The target is a HicB-like antitoxin domain-containing protein from Bacillota.

Target sequence: MKETYIYPAIFDYASDGISVSFPDLPGCFTCGDNEEEAVRNAKEAMALHISGMEDDGDVIPEPTPISKIKVEDNQIVVPIEVWMPYYRSGIKTVYVKKTLTIPSWLNSVAERSKINFSQVLQEALKEKLGIREYKQ

Starting nanobody, numbered sequentially along the chain: EVQLVESGGGLVQPGGSLRLSCTTSTSSFRNSYIGWYRQAPGKQRELVASINTVDYTRYADSMKGRFTISRDNARNTVFLEMNNLTTEDTAVYYCNALIARRGGGASSYWGQGTQVTVSS

Computed backbone of the complex, before any changes:
């Protein structure tokens, strides 16, 4: 299963926001009030769209080179990159057991504070790996 | 329900030409991604040409200069013009359409195929 996809998106600027479409992904649309929101929403929309095509066994179009996409005066082309394992893992979570050791004093303090070791480990790993979950 | 119908196949001599058509009965090809594929006996299905939602066209290397894909949105039809055909172009040719769904996403549809035979 392919891990990374990069597709051109057309950002169409209007007075009330930015509309996003994908020339190679029919039906993949989103928007944003500003560029940061539009890029974030484009990544999510693209990931969900491609995931659906993978699940259905559809042909996934090859991306068009950005230099070949013609745009109108109020439009730009933005390359959108998505790392699919992040989005796939949010749908299907499989837990594994890991056996680890920590200093006994730290263990004692953590247990008295009622720390959820599994949750803390998951959050620390995500931070170290630069993984940001879509939340909200 | 979207159905795709290919036509225009047949028997042709080497060096000849054919024009294939792919027509949908119930949906618009506007804002769709269309590809022509072929499958020769004993071989895997391969992409021949495609056209994206903004009419950018792409061709397999072996077809460049001989084949032309085009779209007529008013007639919901995609064409494949094939020139200078050789016996190696003998295959069943299929139309595939990736069409936006109501409510988001897209669905993929295949035609039944049309036979092209290039023979002396």
């Amino acid at each position: 299963m392919k891990e990374t996809y990069i597709y051109p998106a057309i950002f169409d600027y209007a007075s009330d926001g930015i509309s996003v479409s994908f020339p190679d992904l029919p039906g993949c649309f989103t928007c944003g009030d500003n560029e940061e929101e539009a890029v974030r929403n484009a990544k999510e929309a693209m990931a969900l769209h491609i995931s659906g095509m993978e699940d259905d066994g559809d042909v996934i179009p090859e991306p068009t080179p950005i230099s070949k996409i013609k745009v109108e005066d109020n439009q730009i082309v933005v390359p959108i990159e998505v790392w699919m394992p992040y989005y796939r893992s949010g749908i299907k979570t499989v837990y594994v057991k890991k056996t680890l050791t920590i200093p006994s004093w730290l263990n004692s303090v953590a247990e008295r504070s009622k720390i959820n070791f599994s949750q803390v480990l998951q959050e620390a790993l995500k931070e170290k790996l630069g993984i940001r979950e879509y939340k909200q | 329900e979207v159905q795709l119908v290919e036509s225009g196949g047949g028997l042709v001599q080497p060096g000849g030409s054919l024009r294939l058509s792919c027509t949908t009965s119930t949906s618009s090809f506007r804002n769709s991604y269309i590809g022509w594929y072929r499958q020769a006996p004993g071989k895997q299905r391969e992409l021949v040409a495609s056209i994206n939602t903004v009419d950018y066209t792409r061709y397999a290397d072996s077809m460049k200069g001989r084949f032309t894909i085009s779209r007529d949105n008013a007639r919901n039809t995609v064409f494949l013009e094939m020139n200078n055909l050789t016996t190696e172009d003998t295959a069943v040719y299929y139309c595939n359409a990736l069409i936006a769904r109501r409510g988001g996403g897209a669905s993929s549809y295949w035609g039944q195929g049309t036979q092209v035979t290039v023979s002396s």

All structures and binding outcomes here are computational estimates, and none has been measured.

## Round 1: positions 56 and 105

The binder's Tyr56 changes to Leu and Gly105 to Asn. Tyr56, in CDR2, rests against target Thr64, Pro65 and Lys68, while Gly105, in CDR3, grazes target Pro26, Gly27 and His49. The pair is a large predicted loss for binding. The variant cannot be placed reliably on the target, so its contacts offer no explanation.

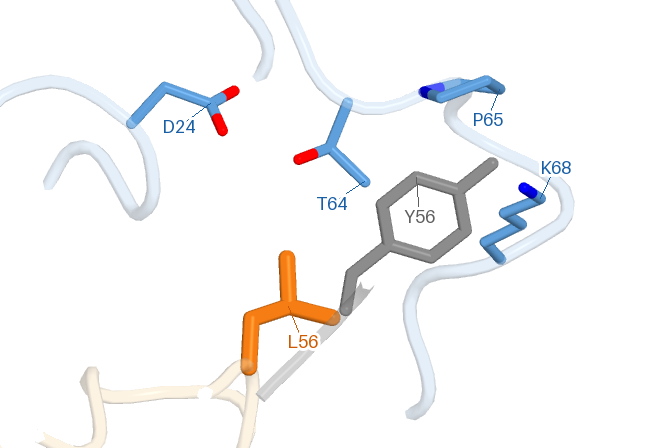
Tyr56 to Leu, with the old side chain gray, the new one orange, and target Asp24, Thr64, Pro65 and Lys68 blue. These views use one predicted model apiece and draw its polar contacts as dashes; some don't hold up in repeat predictions, and the text doesn't count them.

## Round 2: positions 33 and 56

Tyr33 to Leu accompanies Tyr56 to Asn. Tyr33, in CDR1, contacts target Asp24, Pro26 and Pro61. As modelled, the pair is a loss for binding. Leu33 keeps those partners, whereas Asn56 gives up target Pro65, touches Ile69 and hydrogen-bonds to the Lys68 backbone. Losing the ring against proline may be the cost, although neither mutation is isolated.

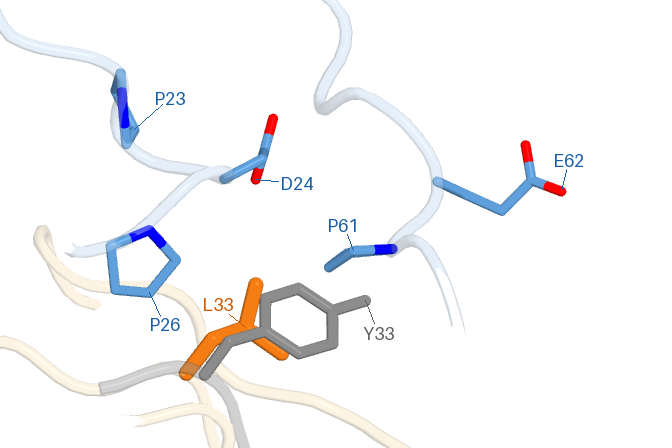
Tyr33 to Leu beside target Asp24, Pro26 and Pro61.

## Round 3: positions 34 and 104

Still in the starting sequence, Ile34 changes to Val in CDR1 and Gly104 to Ala in CDR3. Ile34 has no lasting target contact, and Gly104 only brushes target Gly27. Introducing both yields an improvement in predicted binding, and this becomes the working design. Contacts at both positions are unchanged, leaving the gain unexplained.

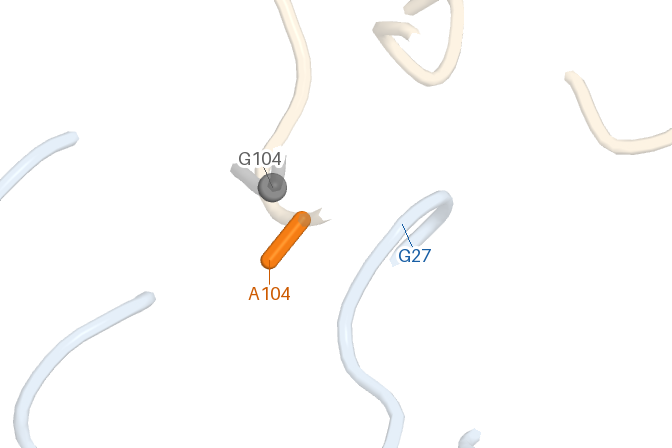
Gly104 to Ala near target Gly27.

## Round 4: position 106

Ala106 to Tyr enlarges a CDR3 residue lying against target Pro26. The variant is expected to bind more strongly and is carried forward. Tyr106 reaches target His49, Met53 and Asp58, hydrogen-bonding to the last. Its ring probably covers a helical surface beyond alanine's reach, while its hydroxyl suits the carboxylate.

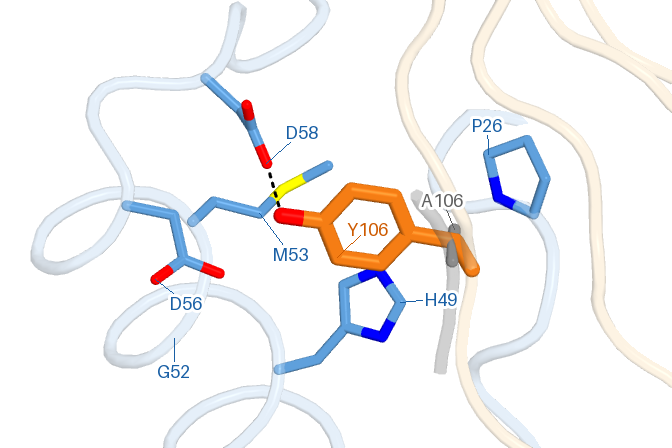
Ala106 to Tyr among target Pro26, His49, Met53 and Asp58.

## Round 5: positions 33, 98 and 104

This round combines Tyr33 to Leu, Leu98 to Gln and Ala104 to Gln. Tyr33 and CDR3's Leu98 both contact target Pro26 and Pro61, while Ala104 skims target Gly27 and Phe29. The combination is a computed gain for binding, and all three enter the working design.

Leu33 meets target Asp24 and both prolines. Gln98 retains target Pro61 and hydrogen-bonds to the Val59 backbone, while Gln104 lies against target Phe29 and bonds to its backbone. Satisfying exposed backbone groups plausibly helps, but no single mutation can be credited.

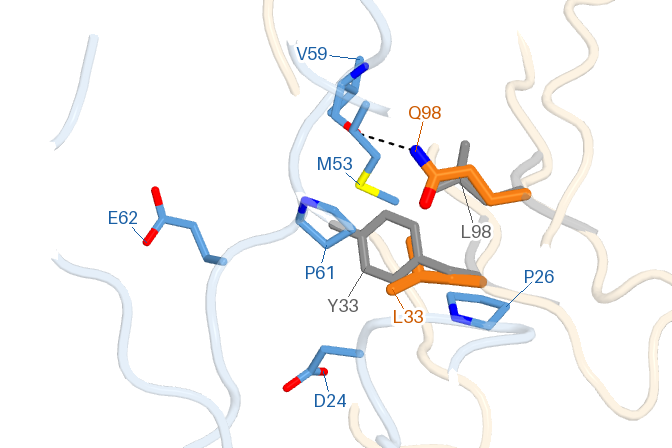
Tyr33 to Leu and Leu98 to Gln with target Asp24, Pro26, Val59 and Pro61.

## Round 6: positions 54 and 100

Val54 to Thr alters a CDR2 contact with target Pro23, and Ala100 to Met a CDR3 contact with target Pro26 and Phe29. Judging by the prediction, the pair is a large loss for binding. Thr54 keeps its partner, but Met100 has no stable contact, and the hydrogen bonds from Gln98 and Gln104 disappear. Despite some new packing elsewhere, this suggests that methionine's bulk displaces CDR3, though Thr54 may contribute.

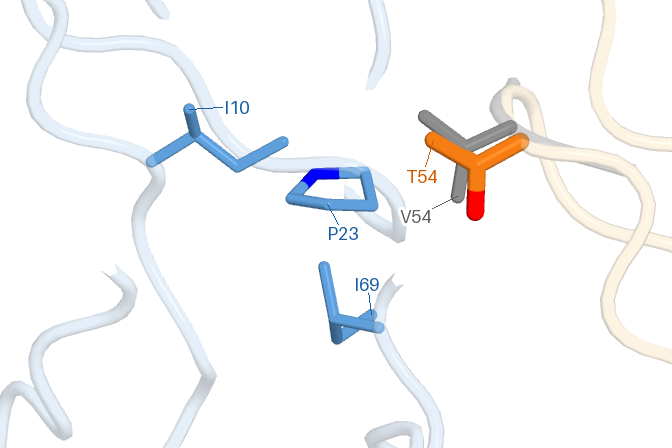
Val54 to Thr near target Ile10, Pro23 and Ile69.

## Round 7: positions 33, 52 and 104

Leu33 to Tyr and Gln104 to Gly restore two starting residues, alongside Asn52 to Asp. Asn52, in CDR2, touches target Pro23 and hydrogen-bonds to Asp24 and Thr64. Introducing all three brings a steep decline in predicted binding, with no dependable binding geometry. Asp52 might repel target Asp24, and Gly104 lacks the side chain that engaged target Phe29.

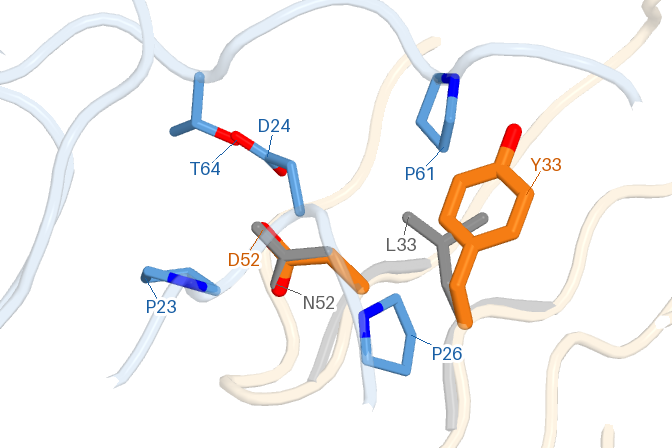
Leu33 to Tyr and Asn52 to Asp, overlaid on the working design's pose, near target Asp24, Pro26 and Thr64.

## Round 8: positions 31 and 53

Asn31 to Ser in CDR1 accompanies Thr53 to Ser in CDR2. Asn31 scarcely reaches target Pro26, whereas Thr53 nestles against target Pro23 and Pro26 and hydrogen-bonds to the Pro23 backbone. The variant is predicted to bind much less strongly. Ser53 keeps the hydrogen bonds but loses the packing, and Ser31 remains peripheral, suggesting that threonine's methyl group matters.

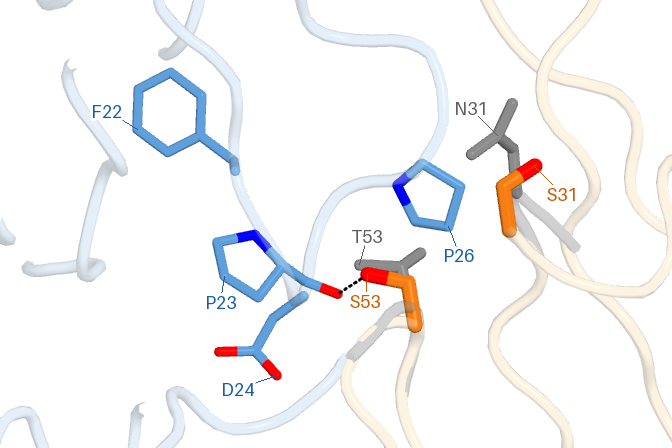
Thr53 to Ser and Asn31 to Ser beside target Pro23 and Pro26.

## Round 9: positions 32 and 58

Ser32 changes to Lys in CDR1 and Arg58 to Val in CDR2. Ser32 grazes target Pro26, while Arg58 lies along target Glu62 and hydrogen-bonds to the Pro63 backbone. The pair is a large modelled loss for binding. Val58 still touches the glutamate but lacks the bond and the complementary charge. Lys32 finds no stable partner, and binder Ala100 leaves target Pro26. Either mutation could be responsible.

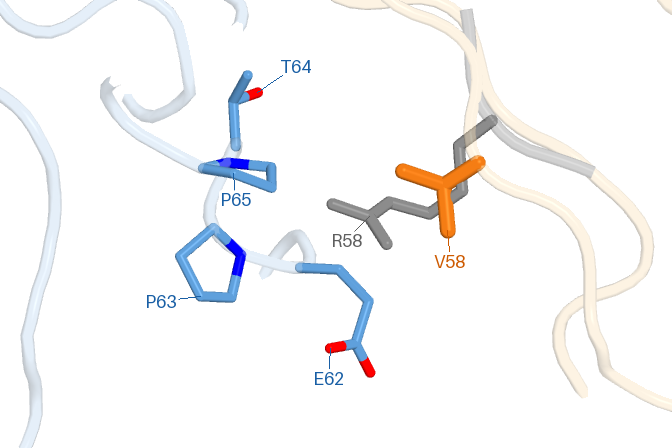
Arg58 to Val beside target Glu62 and Pro63.

## Round 10: position 54

Val54 to Ile adds one carbon beside target Pro23. On the computed evidence, this is a non-event for binding, and valine stays. Ile54 also reaches target Ile69, but that contact apparently adds little.

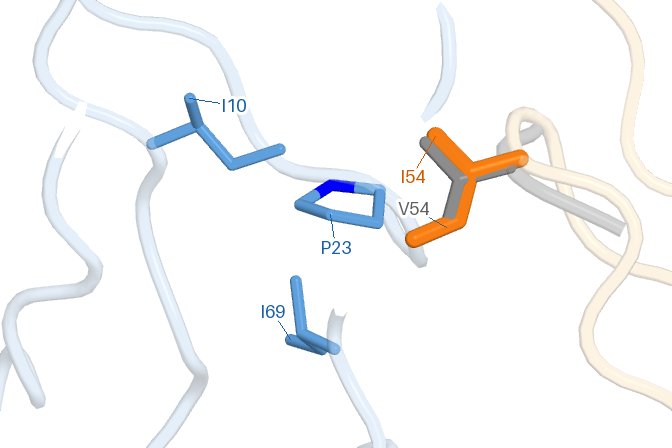
Val54 to Ile near target Ile10, Pro23 and Ile69.

## Round 11: positions 52 and 106

Asn52 to Thr and Tyr106 to Glu replace the hydrogen-bonding partners of target Asp24, Thr64 and Asp58. Introducing them produces a sharp decline in predicted binding, and no convincing complex emerges. Glutamate would bring like charge toward target Asp58, and threonine may be too short to reproduce asparagine's bonds.

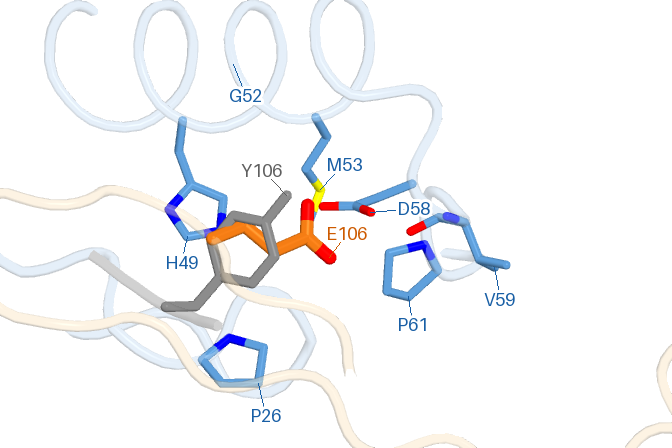
Tyr106 to Glu, overlaid on the working design's pose, near target His49, Met53 and Asp58.

## Round 12: position 32

Ser32 to Leu changes a residue at the fringe of target Pro26. The variant is expected to bind less strongly. Leu32 makes no lasting contact, and binder Thr53 loses its packing against target Pro23. As with lysine, a larger residue here may disturb its neighbours.

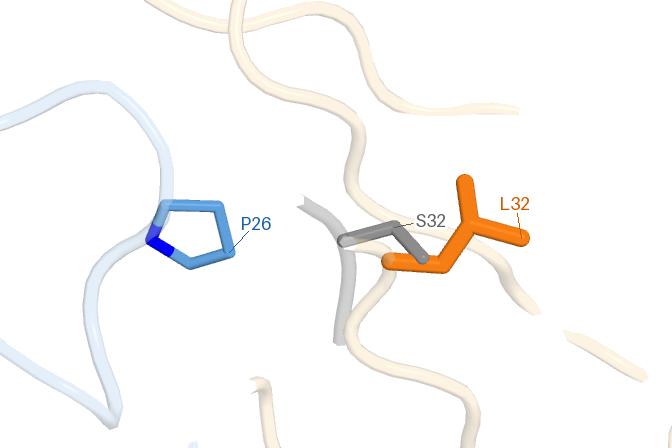
Ser32 to Leu near target Pro26.

## Round 13: position 33

Leu33 to Val shortens the side chain facing target Asp24, Pro26 and Pro61. The mutation is predicted to be binding-neutral, and leucine stays. Valine keeps all three contacts, so a smaller aliphatic group seems sufficient.

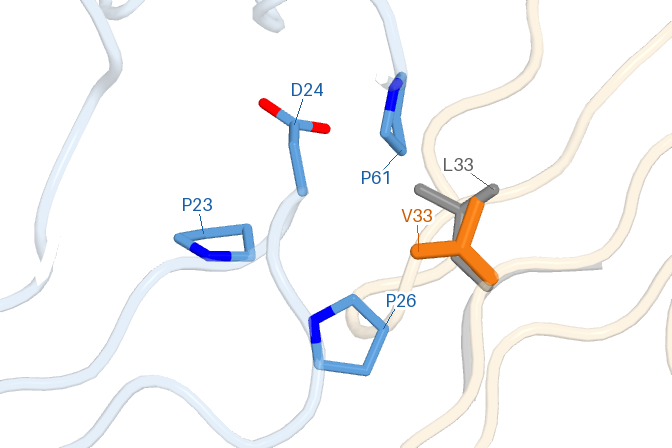
Leu33 to Val beside target Asp24, Pro26 and Pro61.

## Round 14: positions 52, 53 and 100

Asn52 to Tyr, Thr53 to Ile and Ala100 to Pro alter residues that together engage target Pro23, Asp24, Pro26, Phe29 and Thr64. As modelled, the set is a large loss for binding. No reliable placement is found, but removing two small hydrogen-bonding side chains and constraining CDR3 could each contribute.

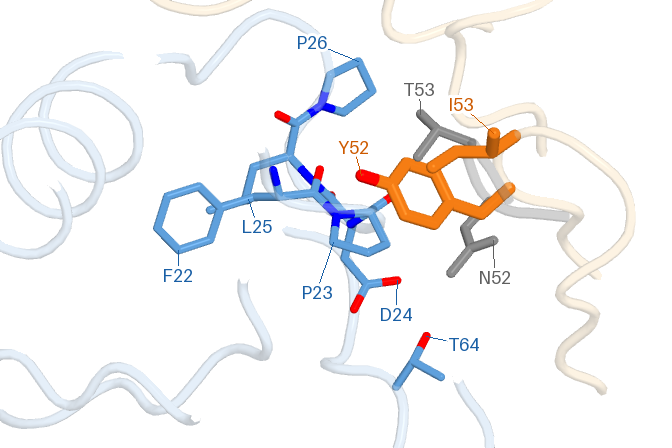
Asn52 to Tyr and Thr53 to Ile, overlaid on the working design's pose, near target Pro23, Asp24 and Thr64.

## Round 15: position 103

Gly103 to Phe adds a ring where CDR3 lightly touches target Phe29. Introducing it gives no appreciable shift in predicted binding, and glycine stays. The contact remains marginal, suggesting that the two rings do not stack.

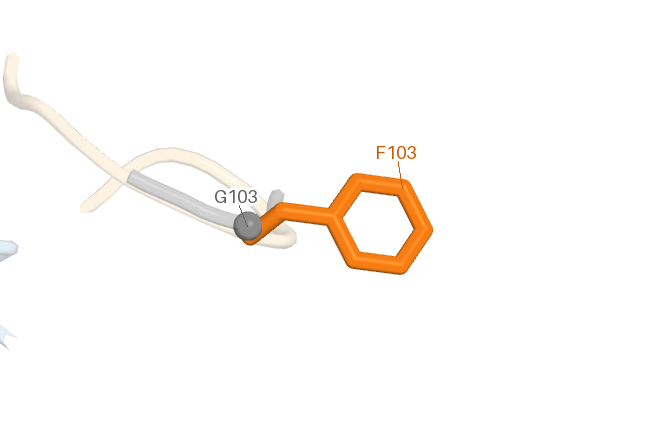
Gly103 to Phe, with no target residue close enough to draw.

## What the predictions favor

The best design is that of round 5, with far better predicted binding than the start. Its net changes are Tyr33 to Leu, Ile34 to Val, Leu98 to Gln, Gly104 to Gln and Ala106 to Tyr.

Final sequence: EVQLVESGGGLVQPGGSLRLSCTTSTSSFRNSLVGWYRQAPGKQRELVASINTVDYTRYADSMKGRFTISRDNARNTVFLEMNNLTTEDTAVYYCNAQIARRGQGYSSYWGQGTQVTVSS

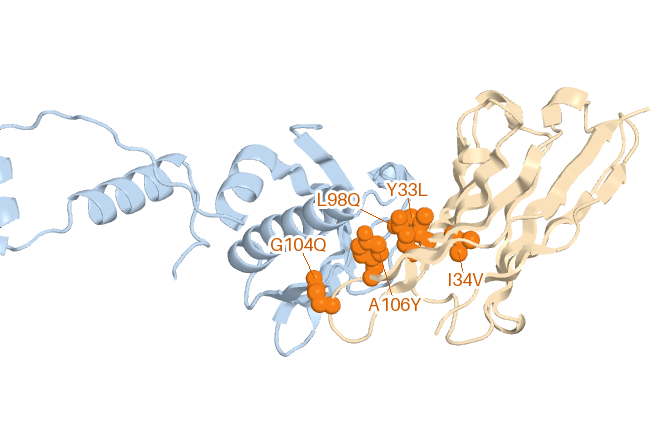
The final complex, with the target pale blue, the binder pale orange and side chains differing from the start as orange spheres.

The predictions favor a binder that covers this target's prolines and hydrogen-bonds to nearby backbone and acidic groups. In CDR2, that means Asn52 bonding to target Asp24 and Thr64, Thr53 both bonding and packing at target Pro23, an aromatic Tyr56 against target Pro65, and a positive Arg58 beside target Glu62. Aliphatic residues suit binder positions 33 (Leu or Val) and 54 (Val or Ile). In CDR3, Tyr106 is the one gain isolated by a single mutation, and the favored loop combines it with a small Ala100 and glutamines at 98 and 104 that reach the target backbone.

The predictions disfavor bulk at binder position 32. With less certainty, because these mutations come in combinations, they also argue against acidic residues at 52 or 106, methionine or proline at 100, and smaller side chains at 53, 56 or 58.